Side-chain swaps in a nanobody designed against a DUF2267 protein

The target was a DUF2267 domain-containing protein from Hyphomicrobiales, with the sequence: MDELVDRLVTTVGISREQAELALSNMLGFLKQAGPPDKVAELVERLPGAESVQTPRGGMGGMIGAMAAYNSLTSAGLDMGQIQGVARELIAYAKLHAGDELVNDVVASVPGLNQFA

The starting nanobody, numbered sequentially along its chain, was: QVQLVESGGGLVQSGDSLRLSCTASGRSISDLVMGWYRQAPGKRRELVADIYWNGNTGYADSVKGRFTISRDNTKDTVYLQMNSLKPEDTAVYYCNAFEVAGLRPYWGKGTQVTVSS

Computed backbone of the complex, before any changes:
Amino acid sequence: MDELVDRLVTTVGISREQAELALSNMLGFLKQAGPPDKVAELVERLPGAESVQTPRGGMGGMIGAMAAYNSLTSAGLDMGQIQGVARELIAYAKLHAGDELVNDVVASVPGLNQFA
Amino acid sequence: QVQLVESGGGLVQSGDSLRLSCTASGRSISDLVMGWYRQAPGKRRELVADIYWNGNTGYADSVKGRFTISRDNTKDTVYLQMNSLKPEDTAVYYCNAFEVAGLRPYWGKGTQVTVSS
Repeated sequence: MDELVDRLVTTVGISREQAELALSNMLGFLKQAGPPDKVAELVERLPGAESVQTPRGGMGGMIGAMAAYNSLTSAGLDMGQIQGVARELIAYAKLHAGDELVNDVVASVPGLNQFA
Repeated sequence: QVQLVESGGGLVQSGDSLRLSCTASGRSISDLVMGWYRQAPGKRRELVADIYWNGNTGYADSVKGRFTISRDNTKDTVYLQMNSLKPEDTAVYYCNAFEVAGLRPYWGKGTQVTVSS
């Protein structure tokens, strides 16, 4: 995950703290929105993803999609930067977990295919 | 555009049950994250429960075990069943729809829930 964070800082043009927050929120979102077995397999295949602390607000350990979006914008990310993080995460996931698993997850989440 | 209309709010006694409904118009809710937020006087609006297109649900710790969110895509309606109500649940309850593809929220105008002791 440090490699991906470095890549986000360079490519998306955000701070290291912003990149870590974005990754944390997006992994938390995938755990809610995607098929549980495929998302778990994806996380297992990503170097260091299991050590990423996902947001655990007052939602019984999970953050809502709207709350995740608000967290990122409050931290200073604009919509283009949020979308840039999503694209880089998907590309990184394909590199480490393979196209088939990632495409299955992407196909299961409305609107995510625009980043693949 | 999505328009959200809440109903079912009211004044109830501690321990009572109440069911909120939110009906969407303008588009199907089948690909939206639907949710209920609430705002008590002097407090920030907080997420109470949400439900994803895959049926996954999330609940605030303060309502877990007492509230149940559900959706009926054929009626473009989402529900919040509120059991064992407490005075702390008193708030305006807002329906929310979140379109992930466009990163776009939609809000209802809210319905008042008041729980007297």

All structures, and all gains and losses in binding, are computational estimates rather than measurements.

Following the nanobody swaps V33F, Y52L, V100L and G102S, the complex showed improved predicted binding. In CDR1, F33 kept the valine's contact with target A65 and also reached target F29. In CDR3, L100 extended beyond F29 to target G111, L112 and F115. In CDR2, L52 stayed against target Q32 and A33 but gave up the tyrosine's contact with F29 and its hydrogen bond to the A65 backbone. Binder S102, like the glycine, only grazed target M79. Fuller coverage of the hydrophobic surface around F29 may explain the gain, although no swap was isolated. This variant became the reference.

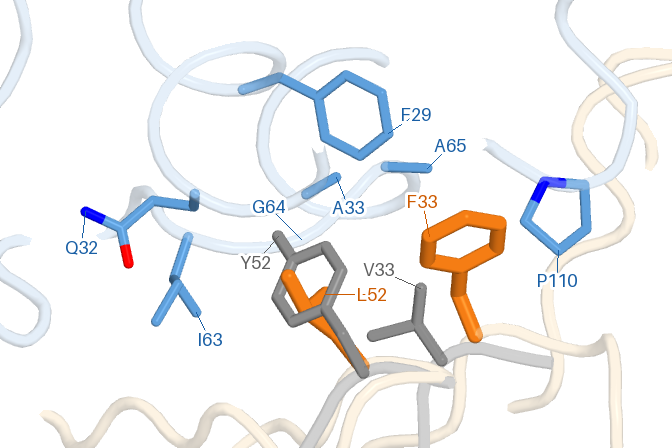
Y52L and V33F near target F29, Q32, A33 and A65, with old side chains in gray, new ones in orange and target residues in blue. Only one of the repeated predictions is pictured each time, with dashes for its possible hydrogen bonds; some don't hold up in repeat predictions, and the text doesn't count them.

In the L100I and P105A variant, predicted recognition of the target was poorer. Binder I100 touched target F29 and A65 but no longer G111, L112 or F115. A105 retained the proline's contact with target M66, while binder Y37 and N96 lost theirs. Isoleucine branches closer to the backbone than leucine and may have fitted the site less well despite being equally large. The reference was kept.

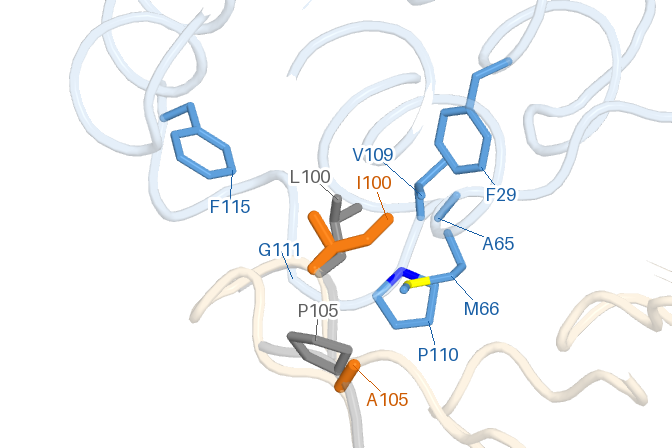
L100I and P105A near target F29, A65, M66, G111 and F115.

As a result of D31S and L100G, predicted affinity decreased sharply, and the binder could not be placed reliably. In the reference, D31 of CDR1 lay against target P110. Glycine at binder position 100 removed the entire side chain that had spanned target F29, L112 and F115 and probably loosened CDR3, though the serine may also have contributed.

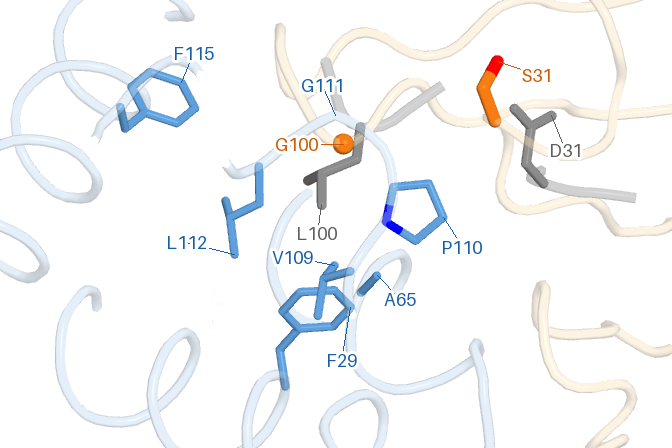
L100G and D31S near target F29, P110, L112 and F115.

With F33M, A101L and L103H, modelled binding deteriorated greatly relative to the reference. Binder M33 held target A65 but lost F29. L101 traded contacts with target G111 and Q114 for packing on F115 and a backbone hydrogen bond to Q83. Binder L103 had nestled among target Y69, M79, I82, Q83 and F115, whereas histidine merely brushed M79 and Q83. A polar ring probably suited this largely hydrophobic patch poorly. Binder F98 also came away from target A65 and M66.

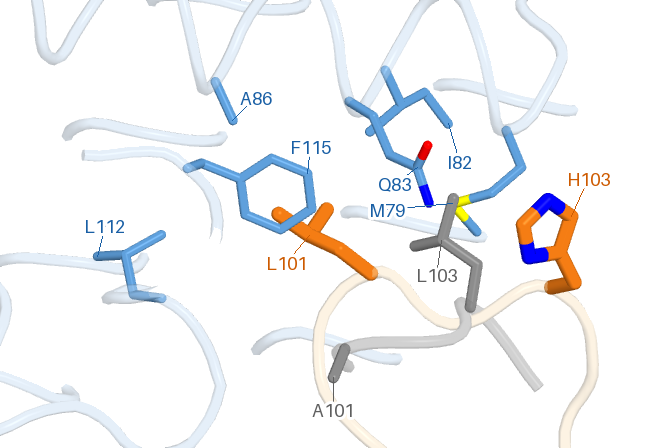
A101L and L103H near target M79, I82, Q83 and F115, with the old binder laid onto the new pose.

Once G58D, F98P, L100Y and S102D were made, the predicted interaction was severely undermined, leaving no dependable binding mode. Binder G58 and S102 had been marginal, near target M59 and M79 respectively, but F98 had covered target A65, M66 and Y69. Proline removed that aromatic surface and constrained the CDR3 backbone, while tyrosine put a bulky, hydroxyl-bearing ring in the hydrophobic site of L100. Either could have been damaging.

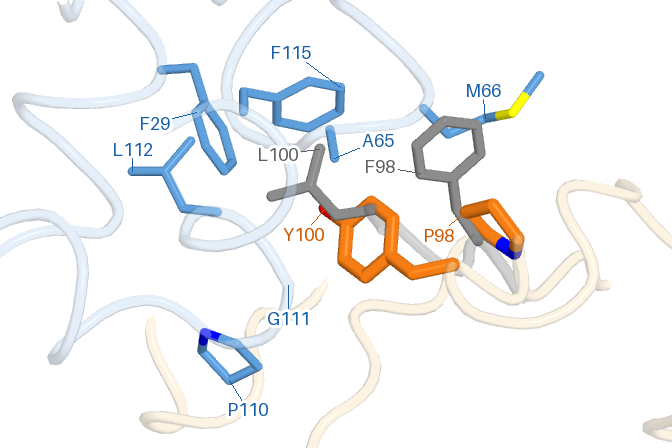
L100Y and F98P near target F29, A65, M66 and F115, with the variant laid onto the earlier design's pose.

The binder with N96D and F98Y was predicted to underperform the reference by a wide margin, and its position on the target was uncertain. Both original CDR3 residues had rested on target M66. The swaps were small in shape, but a new charge and a new hydroxyl could each be costly to bury beside a methionine.

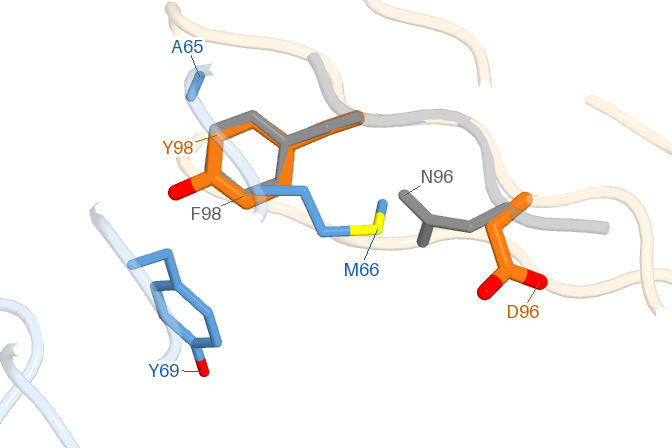
F98Y and N96D near target A65, M66 and Y69.

Following W53V and F98H, the complex showed greatly impaired predicted binding and no trustworthy pose. Binder W53, in CDR2, had lain across target S108, V109 and P110, a stretch that valine may have been too short to cover. Histidine meanwhile offered target A65, M66 and Y69 a smaller, more polar ring than F98 had. The two effects could not be separated.

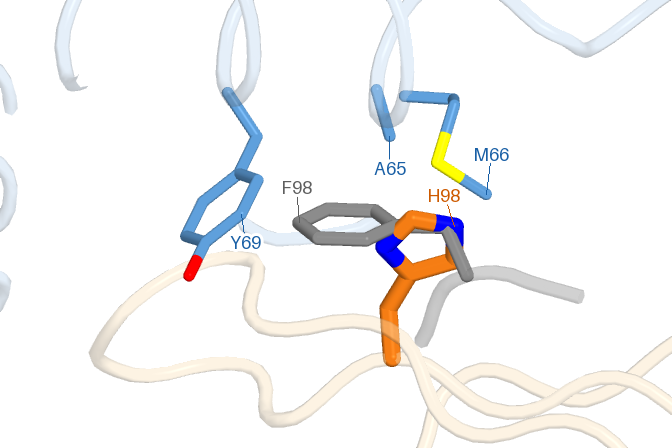
F98H near target A65, M66 and Y69.

In the D50A and L100M variant, modelled recognition was much poorer. Binder D50, in CDR2, had hydrogen-bonded to the backbone of target G64, whereas alanine only skimmed target M59 and M62. Binder M100 kept target F29 and G111 and made a backbone hydrogen bond to Q114, but lost L112 and F115. Neighbouring A101 lost its packing on target G111 and Q114. A polar anchor and part of the hydrophobic fit thus disappeared together.

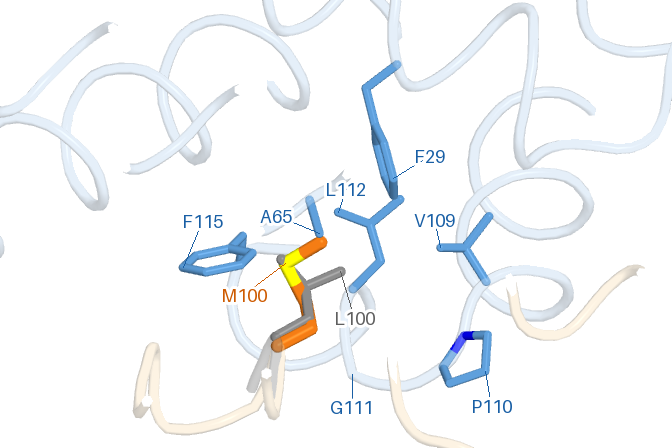
L100M near target F29, G111, L112 and F115.

As a result of F33R, L52T, Y59F and L103T, computed affinity fell steeply, and no reliable complex emerged. Arginine introduced a charge where binder F33 had met target F29 and A65. The threonines shortened and made more polar the binder side chains facing target Q32 and A33 (position 52) and the patch around target I82 (position 103). Binder Y59 had scarcely met the target, so these other swaps seemed likelier causes.

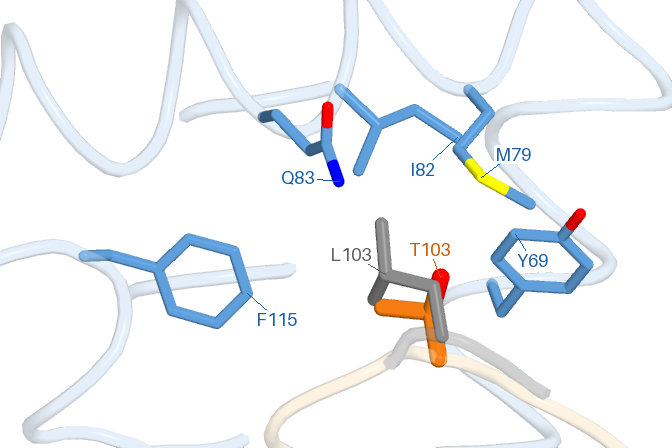
L103T near target Y69, M79, I82 and F115, with the variant laid onto the earlier design's pose.

For F33A, D50M and F98M, predicted binding deteriorated markedly from the reference, again without a credible pose. The variant lacked both binder phenylalanines that had flanked target A65, and methionine could not reproduce the side-chain hydrogen bonding of binder D50 at target G64. Hydrophobic character alone appeared insufficient, with shape and polar pairing probably mattering too.

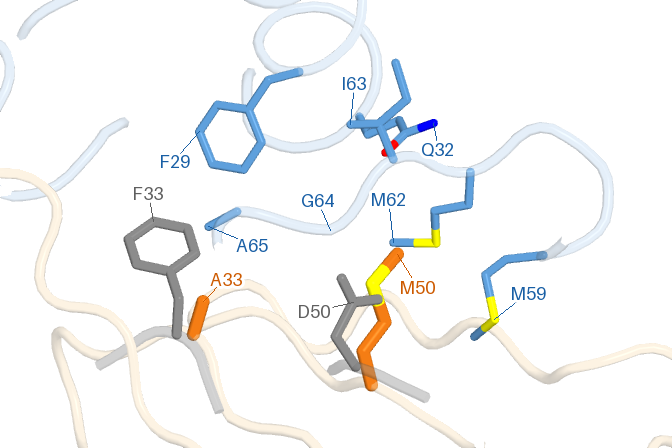
D50M and F33A near target F29, M62, G64 and A65.

Once N54D, N96K and L100I were made, the modelled interaction was strongly undermined and the docking became uncertain. Binder N54, in CDR2, had hydrogen-bonded to the backbone of target Q32 and A33. Unlike asparagine, charged aspartate has no side-chain donor for backbone carbonyls. Lysine also brought a charge beside target M66, and isoleucine at binder position 100 had already accompanied a loss.

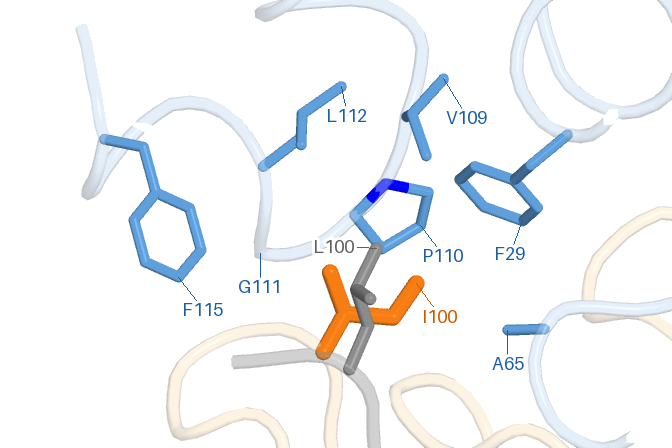
L100I near target F29, G111, L112 and F115.

The binder with D31E, N54T and L103A fell far short of the reference in predicted binding. Binder E31 only grazed target P110. T54 made no stable contact in place of the asparagine's hydrogen bonds, and nearby N56 lost its own bond to the target Q32 backbone. Binder A103 still touched target Y69 and M79 but no longer reached I82, Q83 or F115. Both the CDR2 hydrogen bonding and the CDR3 packing were therefore eroded.

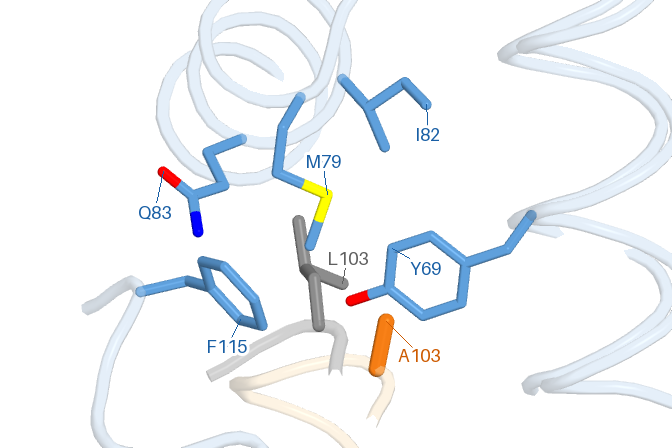
L103A near target Y69, M79, I82, Q83 and F115.

Following T57N and F98W, the complex showed heavily impaired computed binding. Binder position 57, in CDR2, went from no lasting contact to a faint one with target I63. W98 met the same target residues as phenylalanine, A65, M66 and Y69, but binder L100 and L103 both lost target F115, and A101 lost target G111. The larger ring may have displaced the rest of CDR3.

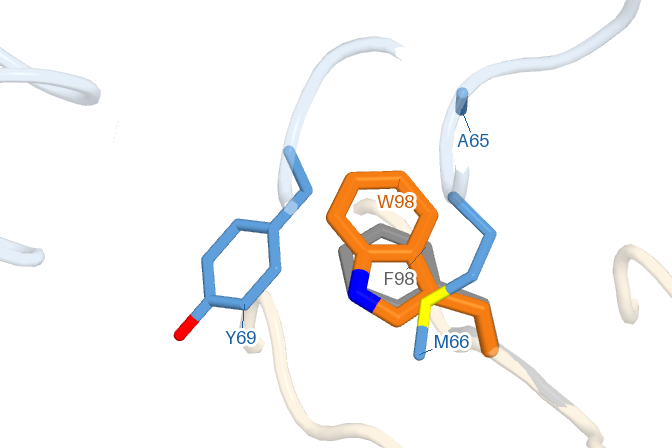
F98W near target A65, M66 and Y69.

In the D50S, G58N and L100F variant, predicted recognition was far poorer, with no well-defined pose. Serine may have been too short to maintain the bond from binder D50 to target G64, and phenylalanine too bulky for the space L100 had occupied between target F29 and F115. Binder G58 had made almost no contact. None of these swaps was retained.

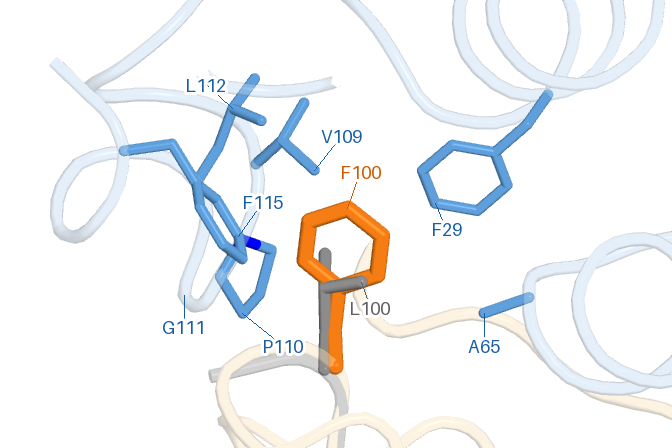
L100F near target F29, G111, L112 and F115.

As a result of D31E, L52Y and W53H, predicted affinity increased. Binder H53 kept the tryptophan's packing on target V109 and P110, added contact with A33, and hydrogen-bonded to the backbones of A33 and S108. The restored Y52 added target F29 and G64 to the leucine's contacts and bonded to the G64 backbone. Binder E31 had little contact with target P110, and framework Y37 lost a hydrogen bond to target N70. The new backbone bonds plausibly outweighed these losses, and the variant became the reference.

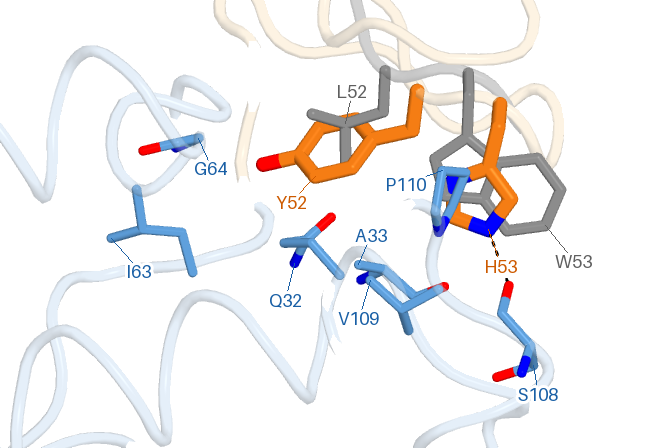
L52Y and W53H near target A33, G64, S108, V109 and P110.

With Y52R, N54Y and N96G, modelled binding deteriorated substantially against this reference, and the nanobody shifted on the target. Binder R52 left the tyrosine's site for target G60 and G61. Y54 lay along target A33 to P36 without the asparagine's hydrogen bonds, and H53 lost its hold on target A33. Binder G96 and Y37 no longer packed on target M66. The new contacts apparently did not compensate for the displaced anchors, and the swaps were dropped.

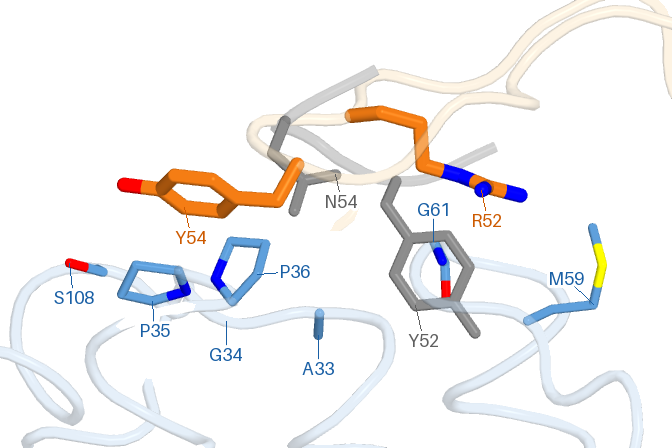
Y52R and N54Y near target A33, G34, P35, P36 and G61.

Once Y52L and E99D were made, the predicted interaction was strengthened. Binder L52 kept target Q32 and A33 and gained M62, while giving up F29 and G64, including the hydrogen bond. Framework L47 gained contact with target M59. Binder position 99, in CDR3, had no persistent contact with either side chain. Packing against the two methionines may have helped, but the contacts did not clearly explain the gain. Both swaps were kept.

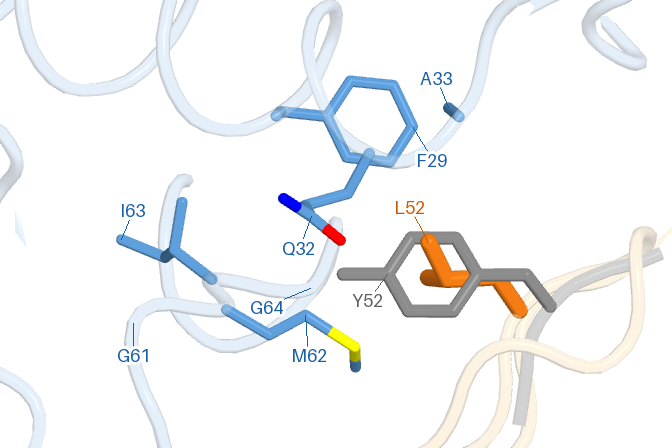
Y52L near target F29, Q32, A33, M62 and G64.

This last variant was the best overall, with a confidently modelled interface and far better predicted binding than the start. It carried D31E, V33F, Y52L, W53H, E99D, V100L and G102S, giving the sequence: QVQLVESGGGLVQSGDSLRLSCTASGRSISELFMGWYRQAPGKRRELVADILHNGNTGYADSVKGRFTISRDNTKDTVYLQMNSLKPEDTAVYYCNAFDLASLRPYWGKGTQVTVSS

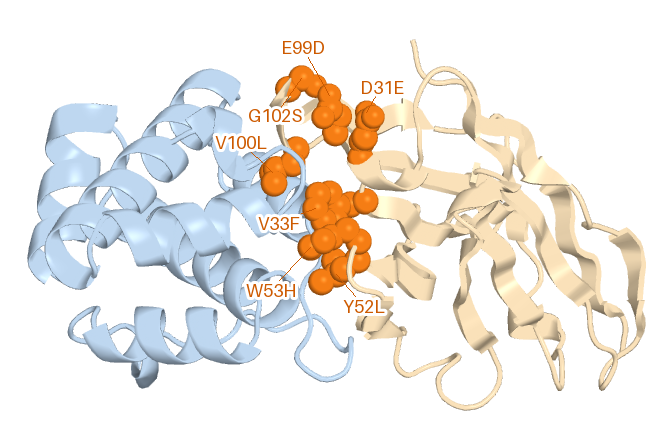
The final complex, with the target in pale blue, the binder in pale orange and side chains that differ from the start as orange spheres.

The predictions favored a closely fitted hydrophobic core: binder F33 against target F29 and A65, F98 against A65, M66 and Y69, L100 between F29, L112 and F115, and L103 in the patch formed by Y69, M79, I82 and F115. Beside it, they favored CDR2 side chains able to hydrogen-bond to the target backbone, namely H53 at A33 and S108, N54 at Q32 and A33, and N56 at Q32. Binder position 52 accommodated leucine or tyrosine, and every variant lacking D50 or N96 fared worse. Because swaps always came in groups, these individual preferences remain inferences. The models argued against adding charge or polarity to the core, shortening L103, removing the amide of N54, and replacing F98 or L100 even with close chemical relatives.